# Nanobody variants against a bacterial guanylyltransferase

The target is 3-phospho-D-glycerate guanylyltransferase from Sphingomonadaceae. The site consists of an exposed helix, the strands beside it and several surrounding loops, and it offers both acidic and hydrophobic side chains. All gains and losses in binding described here, like the structures, come from computation and not from experiment.

Target sequence: MRCWIVIPVKAPQLCKTRLSPVLGEDERQKLVATMLRQTVSAAQAVAGREQVLLLGPSRHGLAEDIPLLTDPGRGLNVALISARDAAIGEGVDRLLILSADLPLIEPDDVTALLNLPRDGIAVAPDHAGTGTNALLLPLPGAAEFRFHYGEGSFAAHEAEAERLGLPFRSVQRPGLELDIDRPEELALWRRG

Starting nanobody: EVQLVESGGGLVKPGGSLRLSCAASGFKSNRGVMAWFRQAPGKEREFVSKIYSGGETEYADSVKGRFTISRDNAKNSLYLQMNSLRAEDTAVYYCAREGYNRDGLYYIWGQGTLVTVSS

A model of the two together, with the target as the first chain:
């Protein structure tokens, strides 16, 4: 049974621009690199090094030894179609899309996702309950799944599972819930 | 064993139409990306169109609106409908399957079929 964990990334200098009022460029890049390392480490501890892949335009010095799937440069949802199809073509049975912005992630959070039944789609929402911090797809059963990352993605992904007739599960864990994109989330992380 | 066999090439006048076929074996055509590329004399091989497992399609700007990629899963076959053909469409057309290895994406190629657009 093969699983891929795909972690979408941007070039570090383009990341977390919403934090610019409270963090300089060097601080934002350090934060991004730290969260990426933590996310990759948690994923690799569960799935092994060869099953964790970056999806992006380049590594730009981030995690140089991790496999890279090339982002075609037309937005995240388009890049994920390519990643899904690479996984399907390689006979991968499950695809986990995992945000790099999870400063509290631990290996047990990844284990909890991968221990879910293999027949369905799972989403870990963000702390607001409206976004998608993790998305787990059965393959090839979810080959026609349409990615709706962006505003309201949790509900849109739930609707996709319904459209495909696949079971849908929500996962709520502290390590999957808090993502850092805005000053408010950074403040929350600093208090805990 | 993976095999891709193109057919349907030939001579056609400008403004005409032609339909290329690609018979696939050794894998299911709807499991992974299938694509068409072409190579004109003296030029590098260039992307024409691709179709994803979920049915999503992409086209090179030079062929949008004129060419249509499709597949027939029952026949395990890929097609390229080429309309409003122009002299610059003259090329050997290759069917391809996208694969992945640790170094990234790569293509498995068919033998090619020649399309000549001439008066």
């Amino acid at each position: 049974m093969r699983c891929w964990i795909v972690i979408p990334v941007k070039a570090p200098q383009l990341c977390k621009t919403r934090l610019s009022p409270v963090l300089g460029e060097d601080e934002r890049q350090k934060l991004v690199a730290t969260m990426l390392r933590q996310t990759v480490s948690a994923a690799q501890a569960v799935a092994g090094r060869e099953q964790v892949l970056l999806l992006g335009p380049s590594r730009h010095g981030l995690a140089e030894d991790i496999p890279l799937l090339t982002d075609p440069g037309r937005g995240l949802n388009v890049a994920l179609i390519s990643a899904r199809d690479a996984a399907i073509g390689e006979g991968v049975d499950r695809l986990l899309i995992l945000s790099a912005d999870l400063p509290l992630i631990e290996p047990d959070d990844v284990t909890a996702l991968l221990n879910l039944p293999r027949d369905g789609i799972a989403v870990a929402p963000d702390h607001a309950g409206t976004g998608t911090n993790a998305l787990l797809l059965p393959l090839p059963g979810a080959a026609e799944f349409r990615f709706h990352y962006g505003e309201g993605s949790f509900a849109a992904h739930e609707a996709e599972a319904e459209r495909l007739g696949l079971p849908f599960r929500s996962v709520q864990r502290p390590g999957l819930e808090l993502d850092i994109d805005r000053p408010e989330e950074l403040a929350l992380w600093r208090r805990g | 064993e993976v095999q891709l066999v193109e057919s349907g090439g030939g001579l056609v006048k400008p403004g005409g139409s032609l339909r290329l076929s690609c018979a696939a074996s050794g894998f299911k055509s709807n499991r992974g990306v299938m694509a068409w590329f072409r190579q004109a004399p003296g030029k590098e091989r260039e992307f024409v169109s691709k179709i994803y497992s979920g049915g999503e399609t992409e086209y090179a700007d030079s062929v949008k609106g004129r060419f249509t990629i499709s597949r027939d899963n029952a026949k395990n076959s890929l097609y390229l409908q080429m309309n409003s053909l122009r002299a610059e469409d003259t090329a050997v057309y290759y069917c391809a399957r996208e694969g992945y290895n640790r170094d990234g994406l790569y293509y498995i190629w068919g033998q090619g079929t020649l399309v000549t657009v001439s008066s």

Residues are numbered sequentially along each chain, with no antibody scheme. The nanobody's CDR1 and CDR2 lie against the target helix around I81, D85 and I88. CDR3 meets the end of that helix at G89 and E90, and sets its own Y100 against target W4, L53 and L69 on the strands. Each variant is made from, and compared with, the best design so far, which I call the template.

## The helix from D85 to G89

The first change is R97→T in CDR3, where the arginine hydrogen-bonds to the backbone of target G89. Predicted binding is greatly reduced, and the variant cannot be placed reliably on the target. Carbonyls at the end of a helix often lack partners within it, and threonine is probably too short to reach this one.

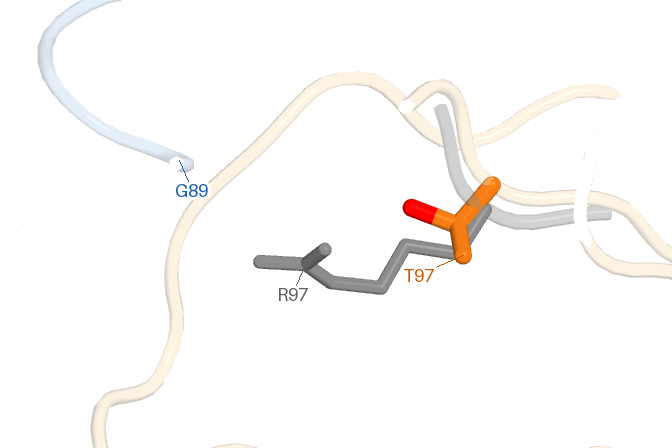
R97→T beside target G89, with the old side chain in gray, the new one in orange and the target in blue. Dashes in these pictures mark polar contacts in a single prediction; a bond that most other predictions lack is treated as absent in the text.

In CDR1, V33 rests against target D85, and V33→H puts an imidazole there. The calculation strongly disfavors it and yields no trustworthy arrangement of the complex. I suspect the ring needs more room than the helix leaves.

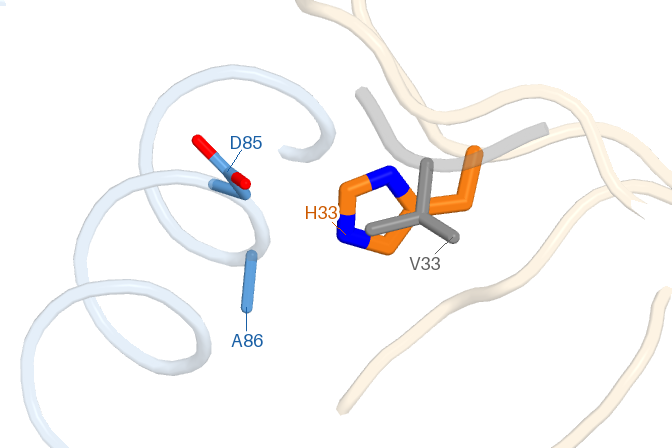
V33→H with target D85 and A86.

V33→R replaces the same valine, setting a positive charge beside target D85. The modelled interaction gets much weaker, again without a dependable geometry. Arginine could in principle pair with the aspartate, but a compact shape seems to matter more here than charge.

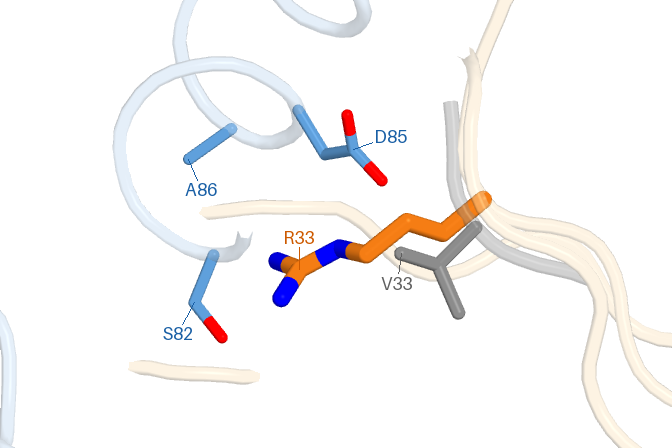
V33→R with target S82, D85 and A86.

Nearby in CDR1, R31 lies against target I88, and R31→M keeps a long side chain while dropping the charge. This is computed to be very unfavorable. No convincing complex emerges, and the old contact does not explain why, since methionine should be a reasonable neighbor for isoleucine.

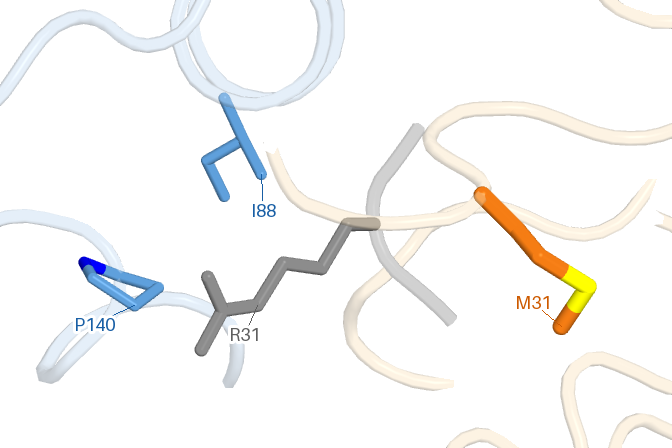
R31→M with target I88 and P140.

S53→Y alters a CDR2 serine that hydrogen-bonds to target D85 through both its backbone and its hydroxyl. Predicted binding falls sharply, leaving the nanobody's position uncertain. Serine's hydroxyl sits close enough to the main chain for both to engage one carboxylate, an arrangement tyrosine presumably cannot copy.

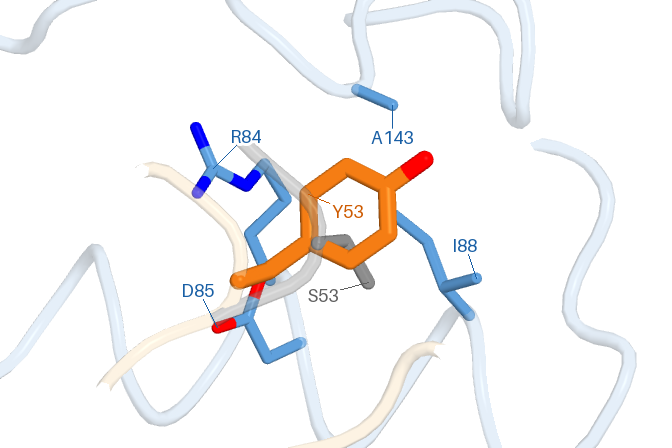
S53→Y with target R84, D85, I88 and A143.

## CDR3 beside the strands

Binder R102 forms a salt bridge with target E50, and R102→P exchanges it for a rigid, uncharged residue. The change is favored by the calculation and enters the template. The proline makes only glancing contact with target R59, P67 and L68, which hardly accounts for the gain. It may instead restrict CDR3 to a shape that suits this surface, at the modest price of a salt bridge.

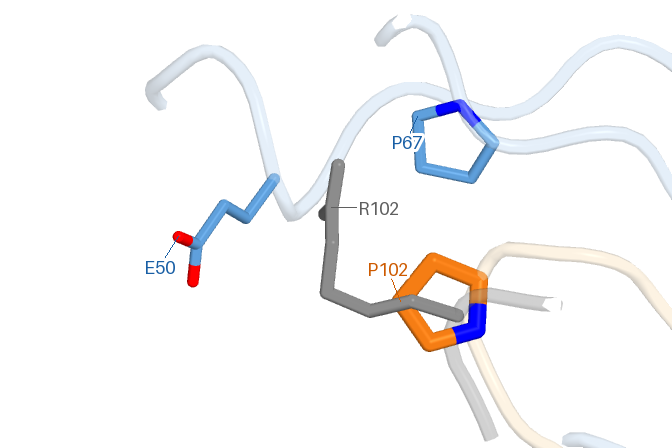
R102→P with target E50 and P67.

## The helix flank and neighboring loop

In CDR2, G54 just brushes target R84, D85, A143 and E144, and G54→F adds an aromatic ring. The modelled interaction becomes far weaker, with no reliable structure to inspect. The ring may crowd this largely charged corner, or the binder loop may need glycine's backbone freedom.

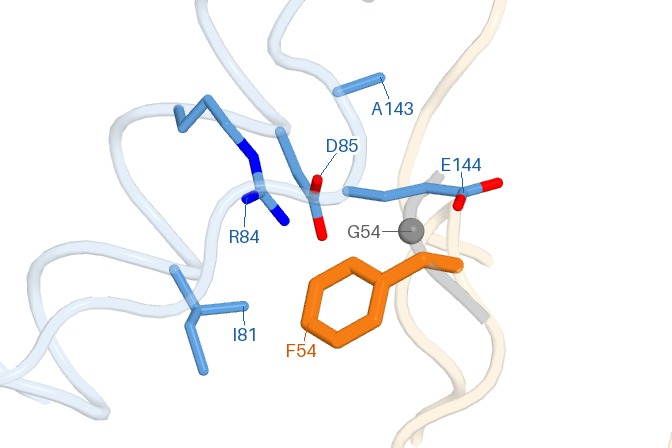
G54→F with target I81, R84, D85, A143 and E144.

E56→N shortens and neutralizes a CDR2 residue that leans on target I81 and forms a salt bridge with R84. It is strongly disfavored by the calculation, and the binding mode is left unresolved. Losing both the reach and the complementary charge is a plausible cause.

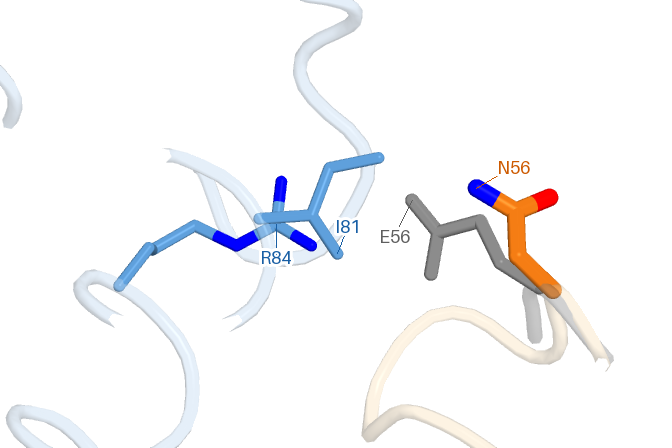
E56→N with target I81 and R84.

Back in CDR1, R31→L puts a branched hydrocarbon where arginine touches target I88. Predicted binding is essentially unchanged, so the template keeps arginine. Leucine maintains the I88 contact, while binder K28 now sits near the similarly charged target R2. A positive charge at position 31 therefore appears dispensable.

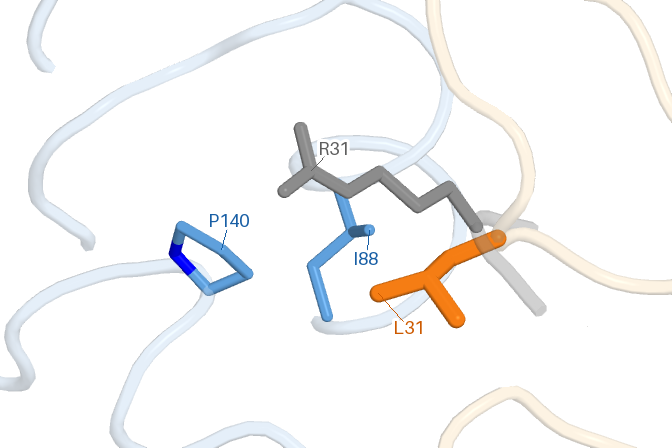
R31→L with target I88 and P140.

With R31→N, a short amide takes the arginine's place against target I88. This is computed to be unfavorable, though less severely than methionine. Asparagine still contacts I88 but probably offers it less nonpolar surface than leucine or the arginine stem does. Given the methionine result, hydrophobicity cannot be the whole explanation.

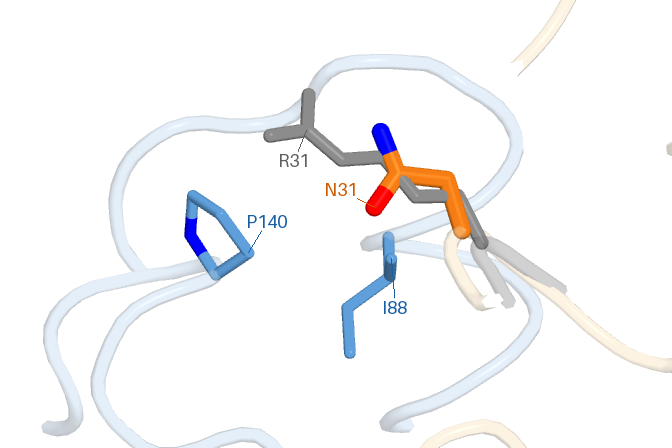
R31→N with target I88 and P140.

## The helix at E90 and I81

G99 in CDR3 has no persistent contact with the target, and G99→R gives it a long, basic side chain. Predicted binding is greatly improved, and R99 joins P102 in the template. The arginine forms a salt bridge with target E90, which binder Y100 also engages. The likely benefit is that a previously idle position now complements an acid already in the interface.

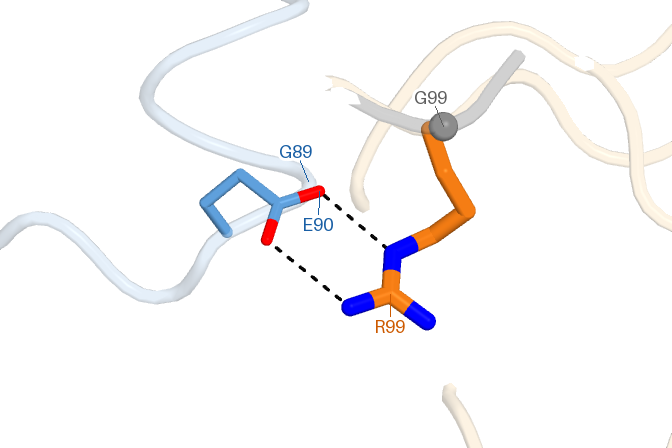
G99→R with target G89 and E90.

In CDR2, Y52 lies across target I81 and D85, and Y52→K trades its ring for a flexible cation. The calculation disfavors this heavily and does not settle on a credible complex. As at position 33, offering a positive charge near D85 is not enough. The ring may supply a broad packing surface or support CDR2 itself.

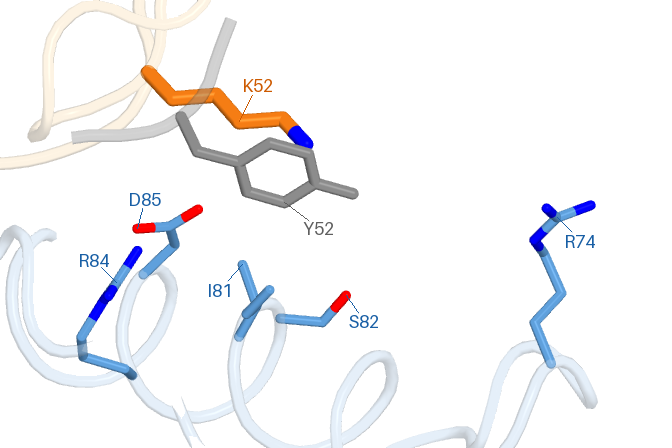
Y52→K with target R74, I81, S82, R84 and D85.

## CDR1 along the helix

N30→M changes a CDR1 residue that makes no lasting contact with the target. The modelled interaction gets stronger, and M30 is carried forward. Methionine has no steady partner on the target either, but contacts shift elsewhere. Binder S29 now hydrogen-bonds to the backbone of target I88 and rests against G89, while binder K28 approaches the like charge of target R2. Binder Y52 loses its packing with I81 and D85, and binder E56 its packing with I81. The effect looks indirect, perhaps a reseating of CDR1 toward the end of the helix.

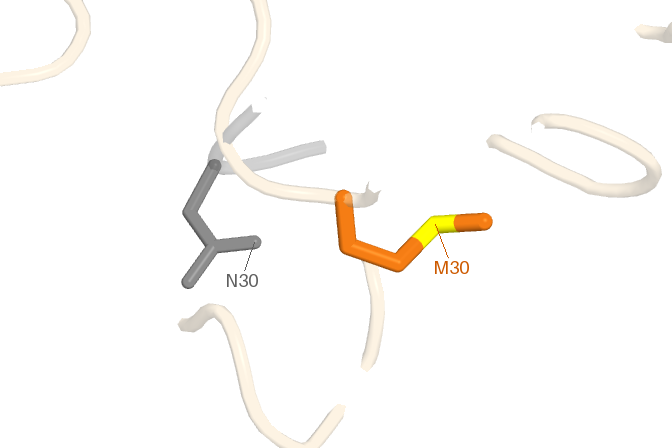
N30→M, with the old binder laid onto the new pose and no target residue close enough to draw.

Binder G32 only grazes target G89, and G32→S adds a small polar side chain. Predicted binding is much reduced. The serine lightly touches target I88 and G89. Binder K28 leaves target R2 to lie against G91, hydrogen-bond to its backbone and form a salt bridge with D93. These apparently helpful contacts do not explain the loss, so the loop may depend on a conformation that glycine adopts more easily.

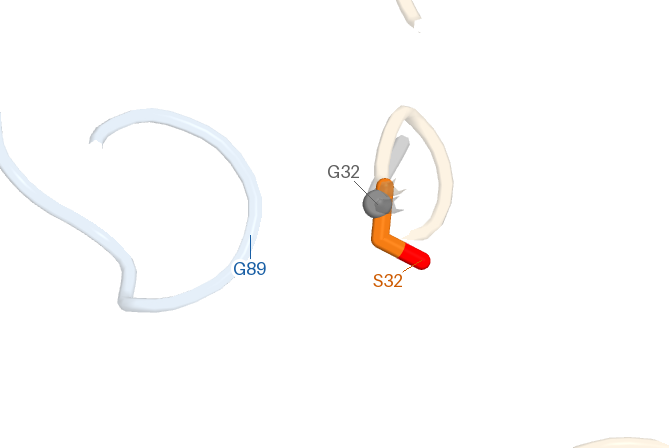
G32→S with target G89.

V33→Q substitutes a neutral amide for the binder valine that sits against target D85. It is computed to be highly unfavorable. Q33 hydrogen-bonds to D85 through its backbone, and binder Y52 and E56 regain their packing on the helix. However, binder S53 stops packing against D85, and two CDR3 hydrogen bonds disappear: from Y100 to the backbone of target L68, and between the P102 backbone and target R59. Together with histidine and arginine, glutamine suggests that a larger, polar residue here upsets the seating of the whole nanobody.

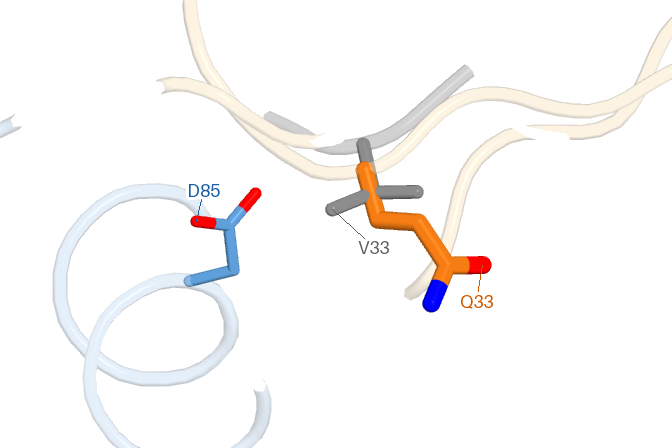
V33→Q with target D85.

## The interface as a whole

The best design in the series combines N30→M, G99→R and R102→P. Its predicted binding is greatly improved over the start, and its interface is modelled with confidence.

Final nanobody: EVQLVESGGGLVKPGGSLRLSCAASGFKSMRGVMAWFRQAPGKEREFVSKIYSGGETEYADSVKGRFTISRDNAKNSLYLQMNSLRAEDTAVYYCARERYNPDGLYYIWGQGTLVTVSS

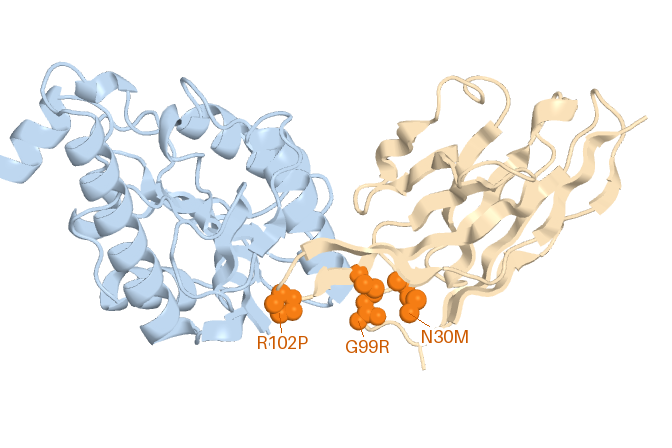
The whole final complex, with the target in pale blue, the binder in pale orange and the side chains that differ from the start as orange spheres.

Along the helix, the predictions favor compact binder residues at target D85: valine at 33 for packing and serine at 53 for close packing and hydrogen bonding. At the end of the helix they favor hydrogen-bond donors and positive charge. Binder S29 and R97 reach the backbones of target I88 and G89, respectively, and binder R99 pairs with target E90.

Over the strands, the favored design keeps the aromatic Y100 against target W4, L53 and L69, with binder L105 also on L69 and binder D103 paired with target R59, although none of these binder positions is varied here. Proline is preferred to arginine at 102. In the final model it lies against target P67, and its backbone hydrogen-bonds with R59 and L68.

At the edge of the site, the calculation prefers methionine to asparagine at binder position 30, and accepts arginine or leucine at 31, where the arginine ends up against target P140. It argues against replacing binder G32 or G54, putting larger residues at 33 or 53, or shortening R97. It also favors keeping Y52 and E56, even though neither is among the main contacts of the final model.